Design review of a minibinder against an Arabidopsis germin-like protein

The target is the cupin type-1 domain of germin-like protein subfamily 2 member 1 from Arabidopsis thaliana. The site is a largely hydrophobic face of a beta sheet, together with its edge strand and neighbouring loops.

Target sequence: QGLAKPGLTNNTFGALVTGANVMTIPGLNTLGVSLSRIDYAPGGLNPPHTHPRATEVVFVLEGTLDVGFLTTANKLISQSLKKGDVFAFPKGLVHFQKNNGDVPASVIAAFNSQLPGTQSLGATLFGSTPPVPDNILAQAFQTSPGTVK

Starting binder, 90 residues: DVLEVELNPTVNIEEGALYARIKNYEEYDFTERDIVNIILAVFGLVDLYERLGVPSGSRFRILLDMSKEEINVYFVDEDGNERFLFRINQ

Predicted complex (target, then binder):
């Protein structure tokens, strides 16, 4: 889909990203900011991922959303957001969003880069081409190679 | 109309986390432009945090004056004093 930019598409677990042309505001791209809309089905998940080149700010349009990020000290910073709430995910840190509610949720997601980049931890570690060797992943996650997906 | 955005007082700048809640959100009809301006104000505050090193536990309020062709952003310190930060032209 032409609406999803590479840094804005981060999973298919019940979250759908719609590109910046939904939010047509003159001069926005000259400020180095890009926007998208993300819709989360009930139970929808944007699984742990990073944006290496941008901080992400979300503004909740509808519903509720549980969000969080992990610091370099392995501390979880999390918050339940409701309509009108704003939350920032610092550049480069692992973060996620989950709709634990029973109604759809949506946000405006903004990045302070036209090229934020996206690395989904699951897809990158377990779906790369060529694959990461199973023995590396099994040792890293303290499990047998046959358990690594 | 003047919109107030009150930041979570537990924000820790060493971790780069910012959380904001719009006071009396239900009393306003936000346009797409209003939402973008709030987002831009938050990005401005992120940049300020990165440059100035605001102490852990600091409480921030972004005061938005939406009755003009511009958005004036103020920081509110622990004593309730407002300090102008920057302006976004609409």
């Amino acid at each position: 889909q032409g609406l999803a930019k590479p840094g804005l598409t981060n999973n298919t677990f019940g979250a759908l990203v719609t590109g910046a042309n939904v939010m047509t505001i003159p001069g926005l791209n000259t400020l180095g900011v890009s926007l998208s809309r993300i819709d989360y089905a009930p139970g929808g998940l944007n699984p742990p991922h990073t944006h290496p080149r941008a901080t992400e700010v979300v503004f909740v349009l509808e519903g509720t959303l549980d969000v969080g990020f992990l610091t370099t000290a392995n501390k979880l910073i999390s918050q339940s957001l409701k309509k009108g709430d704003v939350f920032a995910f610092p550049k480069g840190l692992v973060h996620f969003q989950k709709n634990n509610g029973d109604v759809p949720a949506s946000v405006i997601a903004a990045f302070n880069s036209q090229l934020p980049g996206t690395q989904s931890l699951g897809a990158t570690l377990f779906g790369s081409t060529p694959p990461v060797p199973d023995n590396i992943l099994a040792q890293a996650f303290q499990t047998s190679p046959g358990t690594v997906k | 109309d003047v919109l107030e955005v009150e930041l979570n007082p537990t924000v820790n700048i060493e971790e780069g986390a910012l959380y904001a809640r719009i006071k009396n959100y239900e009393e306003y009809d936000f346009t797409e432009r209003d939402i973008v301006n709030i987002i831009l104000a938050v990005f401005g505050l992120v940049d300020l945090y990165e440059r100035l090193g605001v102490p852990s536990g600091s409480r921030f309020r972004i005061l938005l004056d939406m009755s003009k062709e511009e958005i004036n952003v103020y920081f509110v310190d622990e004593d309730g004093n407002e300090r102008f930060l920057f302006r976004i032209n609409q």

Every structure and binding outcome here is computed, and none comes from a measurement.

In the starting design, binder L18 and A20 form backbone hydrogen bonds with target A88 and V86, extending the sheet. Binder Y19 lies against target Q79, L81, D85 and F87, and binder R21 forms a salt bridge with target D85. The binder's first helix lays I35, I39, V42 and F43 across a target surface that includes V57, F59, I108 and A110. Each variant is made from the best design so far, the incumbent, and compared with it.

The I22H variant is predicted to keep the incumbent's affinity and is not adopted. Isoleucine in this binder loop rests on target F59, whereas the more polar histidine only grazes target G84. Binder F30 comes into contact with F59, which may make up for the lost packing.

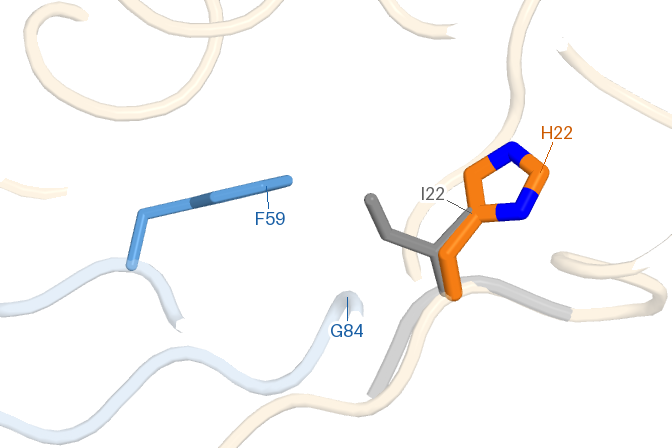
I22H beside target F59 and G84, with the old side chain gray, the new one orange and target residues blue. These views use one predicted model apiece and draw its polar contacts as dashes; the text goes by what most predictions agree on, which may be fewer bonds.

By the model's reckoning, Y25Q binds as well as the incumbent, which stays. The binder's loop tyrosine lies against target K83 and G84, while glutamine hydrogen bonds to the K83 backbone. Exchanging ring packing for a polar contact appears to be an even trade here.

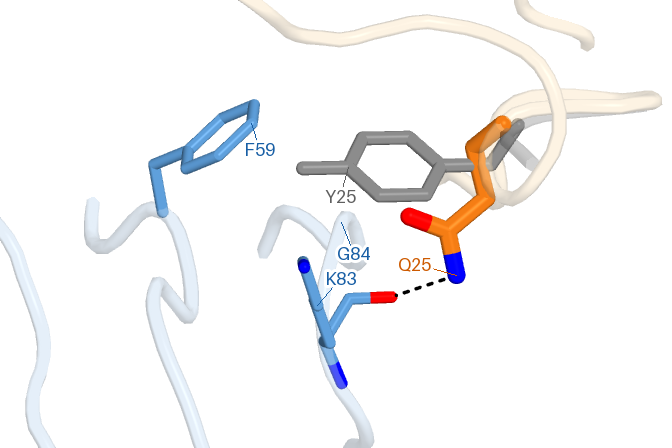
Y25Q with target F59, K83 and G84.

Taken alone, I22L may well bind as tightly as the incumbent in the prediction, and it is set aside. Leucine meets target F59 as isoleucine does, as might be expected of a hydrophobic side chain of the same size.

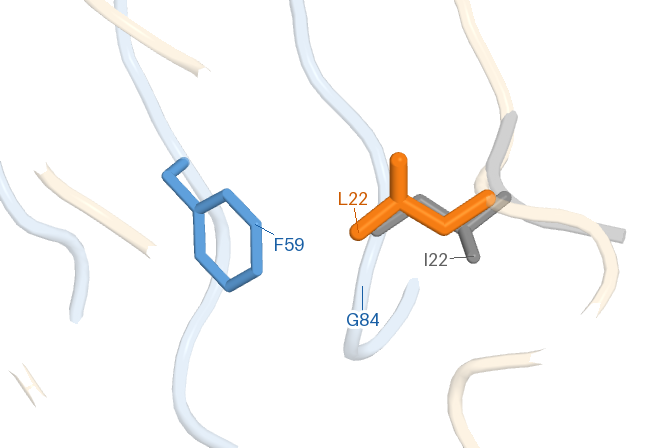
I22L with target F59 and G84.

The Y25P variant is expected to match the incumbent's affinity and is not kept. Proline retains contact with target K83 but not G84, and neighbouring binder E26 gains a salt bridge to K83. As with glutamine, the loop seems able to compensate for losing its aromatic ring.

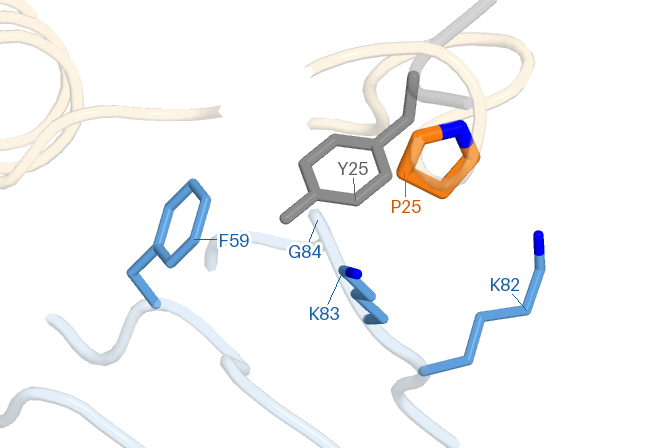
Y25P with target F59, K82, K83 and G84.

The model rates E15D+G16L+Y19N about level with the incumbent, and none of these changes is retained. In the binder loop, D15 keeps the contact with target T71 and adds hydrogen bonding to T72, while L16 brushes target F69 and P90 where glycine has no lasting partner. On the binder strand, N19 holds target F87 but gives up Q79, L81 and D85. Gains in the loop may offset losses on the strand.

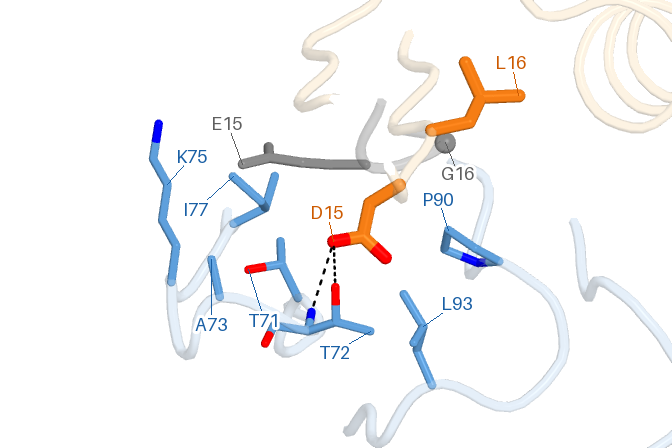
E15D+G16L among target residues including T71, T72 and P90.

On its own, Y19F may well bind more tightly, according to the prediction, and it becomes the incumbent. Phenylalanine touches the same target residues as tyrosine: Q79, L81, D85 and F87. Only the hydroxyl is removed, so a plausible reading is that a wholly nonpolar ring better suits the patch around L81 and F87, though the contacts themselves show no difference.

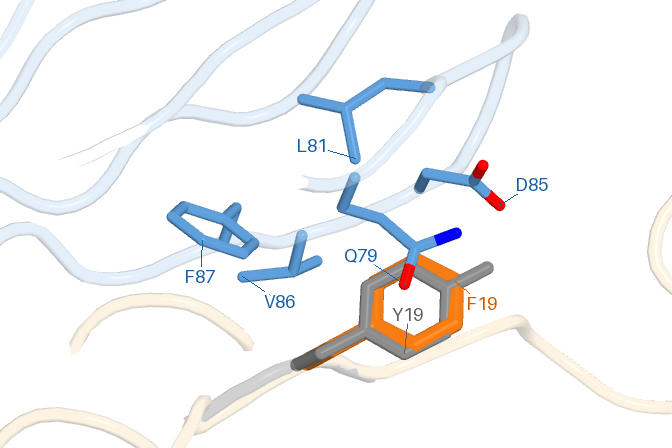
Y19F with target Q79, L81, D85, V86 and F87.

The V11S+Y25V+I39Q variant is predicted to gain a little affinity, and all three changes go forward. Binder position 11 has no stable target contact either way, and V25 only skims target K83 and G84, where tyrosine rests on both and on F59. In the helix, I39 lies on target F59, I108 and A110; Q39 lies on V57 and A110 and hydrogen bonds to the backbone of V57 and I108. An amide can suit a hydrophobic surface when backbone groups satisfy it. That may be the source of the gain, but no variant isolates it.

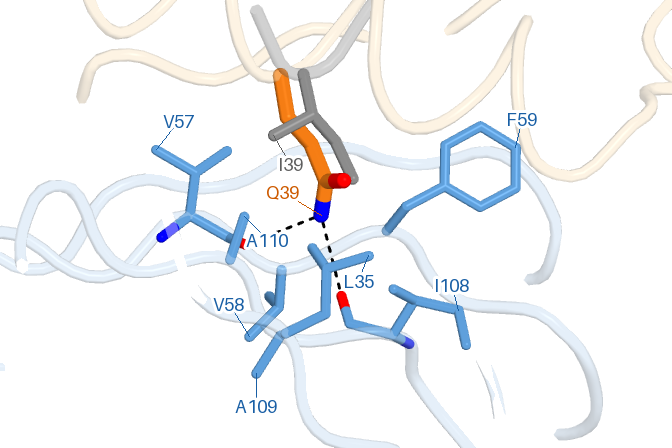
I39Q among target residues including V57, F59, I108 and A110.

By the model's reckoning, L3I is a stronger binder than the incumbent and replaces it. Neither side chain at this position in the binder's first strand holds a target contact, and a hydrogen bond from binder E14 to target T72 is lost. The contacts do not explain the gain. Beta-branched residues favor strands, so an effect on the binder's own fold is possible.

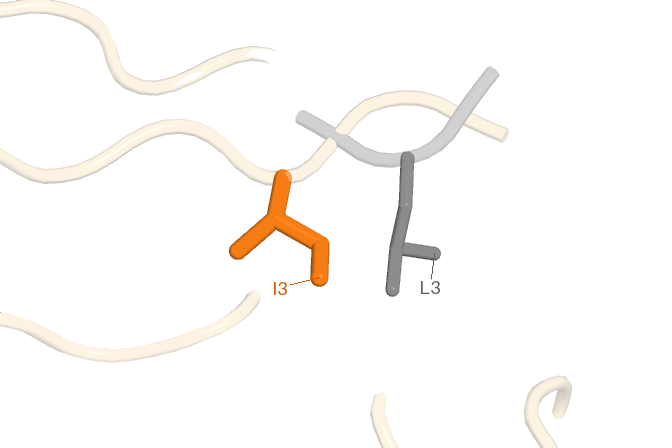
L3I with the old binder laid onto the new pose and no target residue near enough to draw.

Taken together, F30L+L64Y+N89E may well tighten the modelled binding, and this variant becomes the incumbent. Leucine in the binder loop keeps phenylalanine's contact with target F59, while strand positions 64 and 89 have no persistent target contact before or after. Elsewhere, binder I22 gains a backbone hydrogen bond with target G84, and binder V36 reaches target L28. Longer pairing along the sheet edge could account for the gain, which cannot be assigned to any one change.

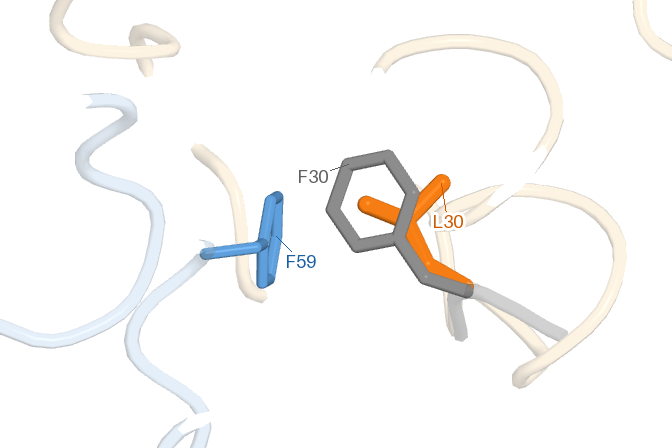
F30L beside target F59.

The A17G+E32F+V36I variant is predicted to lose affinity and is dropped. Binder loop position 17 touches the target only lightly in either form. In the helix, E32 grazes target I25 and I108, whereas F32 settles against target L3, A4, L61 and I108. Binder I36 keeps target I25 and L35 but loses L28. Binder R21 also loses its hydrogen bond to the target S80 backbone, and binder I35 parts from target I108. These losses, or glycine's flexibility just ahead of the paired strand, may outweigh the new packing.

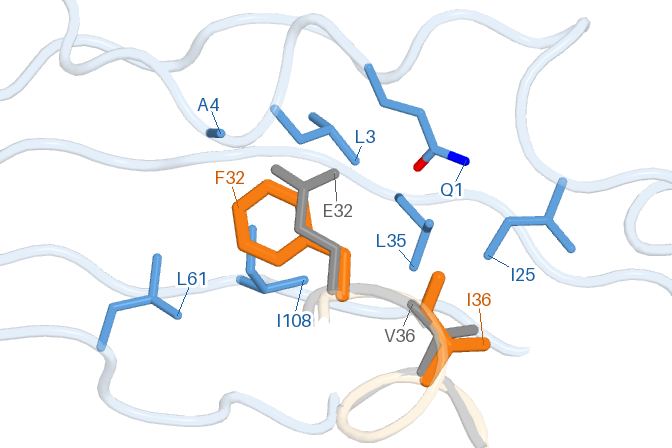
E32F+V36I with target residues including L3, A4, I25, L35, L61 and I108.

Taken alone, V36F may well equal the incumbent in computed affinity, and valine stays. The ring keeps this helix position's contacts with target I25, L28 and L35 and adds L31 and V33, while binder R33 loses its packing against target I25. There seems to be room for more bulk here, but no net reward for it.

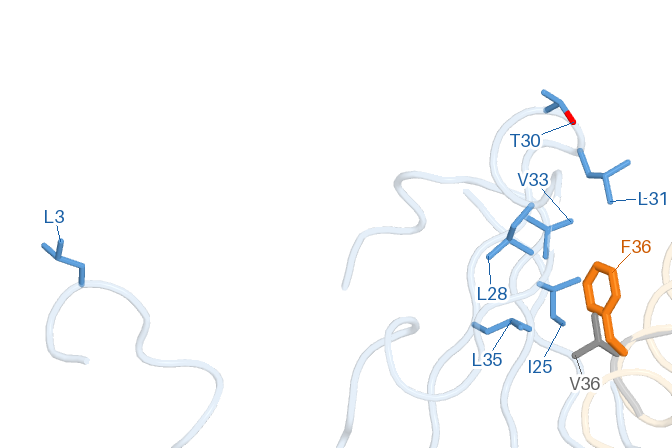
V36F with target residues including I25, L28, L31, V33 and L35.

The L52Y variant is expected to gain slightly in affinity and becomes the incumbent. This position in the binder's first helix makes no sustained contact with the target as either leucine or tyrosine, so the interface offers no explanation for the small gain.

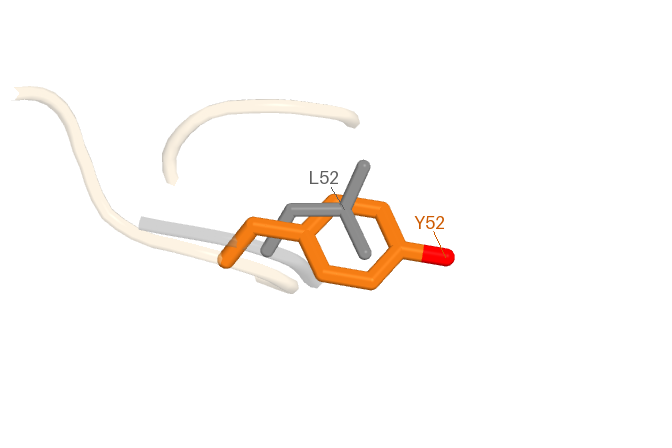
L52Y, with no target residue close enough to draw.

By the model's reckoning, E32L is as good a binder as the incumbent, and it is not taken up. Glutamate in the binder helix now rests on target I108; leucine keeps that contact and adds target M23. However, binder R21 and R33 lose hydrogen bonds to the target backbone at S80 and P26, respectively, which may cancel the benefit of extra hydrophobic contact.

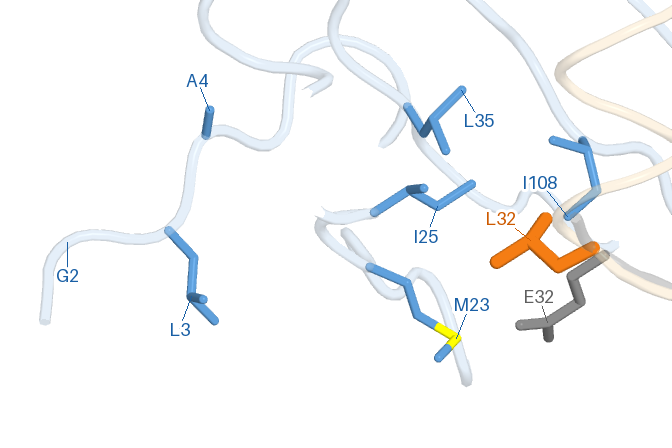
E32L with target residues including M23, I25 and I108.

As a set, V2I+R59K+V73A may well leave predicted binding where it is, and the incumbent stands. All three positions lie in binder strands and lack stable target contacts before and after. Elsewhere, binder S11 and E15 gain contacts with target F69, T71 and T72, while binder A17, F43 and V46 lose some packing, in what looks like an even exchange.

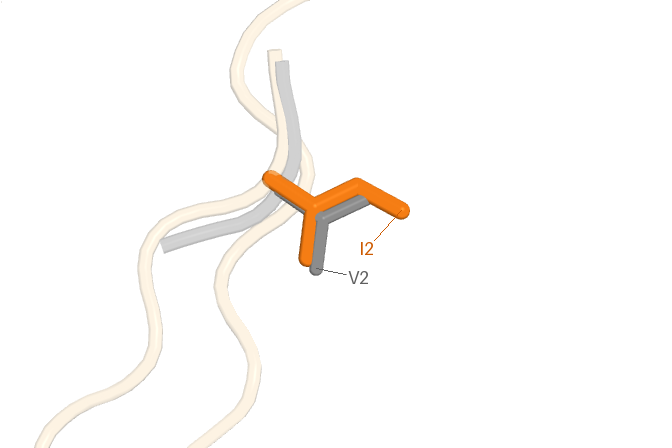
V2I, with no target residue within drawing range.

The A17V+I35M+Q90W variant is predicted to lose affinity and is discarded. Binder V17 meets target F87 just as alanine does, and M35 in the helix adds target L61 to isoleucine's contacts with F59 and I108. At the binder's C terminus, Q90 rests on target L28, but tryptophan finds no lasting partner. Binder L30 also leaves target F59, and binder R33 loses its hold on target I25 and P26. The lost contacts may explain the decline, though the responsible change is unknown.

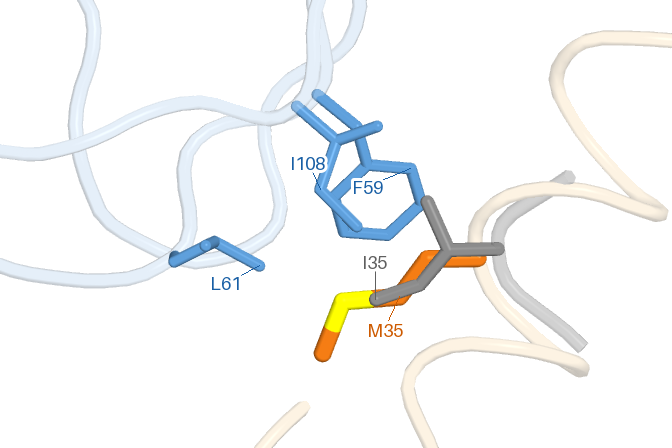
I35M with target F59, L61 and I108.

The model rates A17L+R33M+F43M a weaker binder than the incumbent, which remains. Binder L17 preserves the contact with target F87. In the helix, R33 lies along target I25 and L28 and hydrogen bonds to the backbone of P26 and G27; methionine, which has no side-chain donor, keeps only I25. Binder M43 retains target V57, A110, F111 and N112 but lacks the ring's reach to V33 and T55. Either helix change could be costly, and the contribution of A17L cannot be separated from theirs.

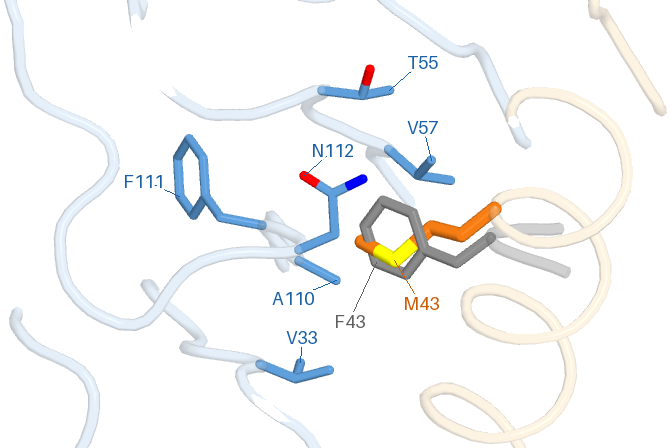
F43M with target V33, T55, V57, A110, F111 and N112.

Taken alone, R59K may well bind as tightly as the incumbent in the model, and it is not adopted. The change conserves the positive charge at a binder strand position with no regular target contact. Binder V25 loses its packing against target K83 at no evident cost.

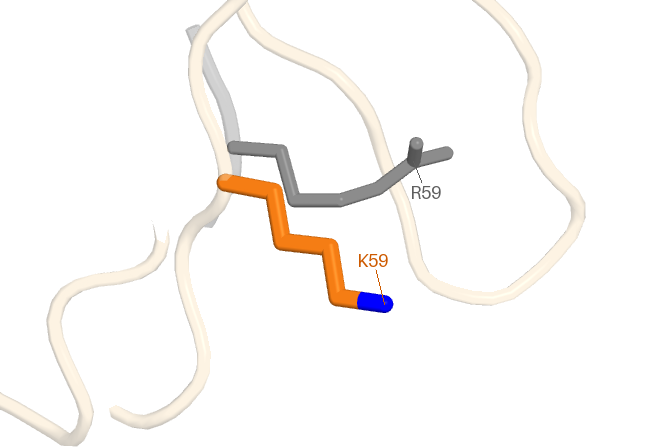
R59K, with no target residue near enough to show.

The R83T variant is expected to keep the incumbent's affinity and is not carried forward. Neither arginine nor threonine at this binder strand position engages the target steadily, which fits the neutral result.

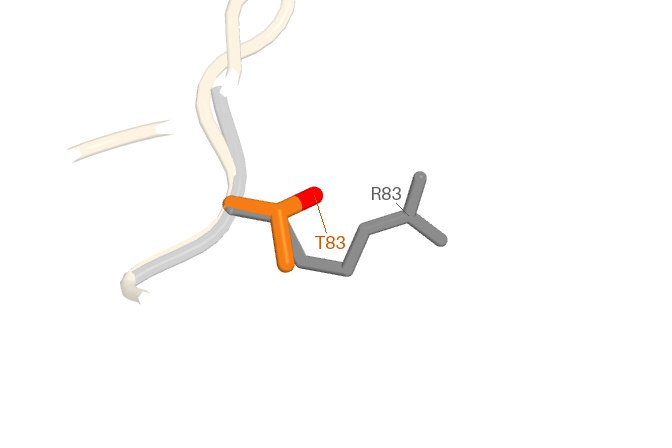
R83T, with no target residue close enough to appear.

The best design overall is the incumbent established by L52Y. It carries L3I+V11S+Y19F+Y25V+F30L+I39Q+L52Y+L64Y+N89E, is predicted to be a far better binder than the start, and has a confidently modelled interface.

Final binder: DVIEVELNPTSNIEEGALFARIKNVEEYDLTERDIVNIQLAVFGLVDLYERYGVPSGSRFRILYDMSKEEINVYFVDEDGNERFLFRIEQ

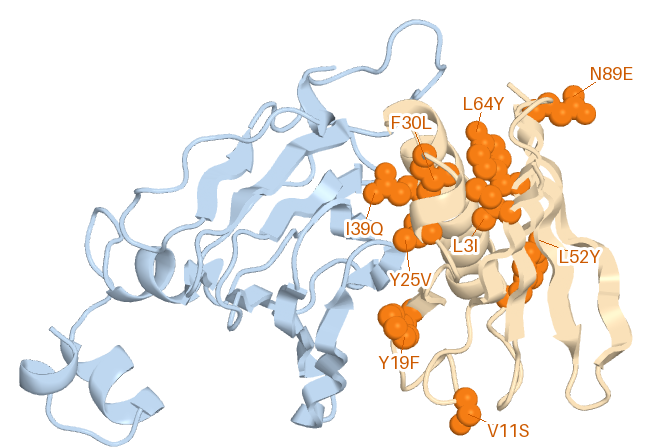
The final complex, with the target pale blue, the binder pale orange and side chains that differ from the start as orange spheres.

The predictions favor a binder that pairs with the target's sheet edge and covers the adjoining face with a helix. Along the edge, the backbones of binder L18, A20 and I22 bond to target A88, V86 and G84. Binder position 19 suits a nonpolar aromatic ring against target L81 and F87, the only gain traced to a single change at a contact residue. Binder R21 and E26 supply charges complementary to target D85 and K83.

On the face, the favored design puts aliphatic side chains at binder positions 22, 30 and 35 around target F59, and valine suffices at binder position 36. Binder Q39 offers an amide to the target backbone at V57 and I108, binder R33 donates hydrogen bonds to the target loop at P26 and G27, and binder F43 spreads its ring over target V33, T55, V57 and A110. Support for these last three comes only from combined changes.

The predictions give no reason to add hydrophobic bulk at binder positions 32 or 36, and they caution against combinations that strip contacts from binder R33 and F43. Alanine is the prudent choice at binder position 17, since every variant predicted to be weaker replaces it, though never alone. Positions away from the interface also deserve attention, as L3I and, slightly, L52Y improve predicted binding without a stable target contact of their own.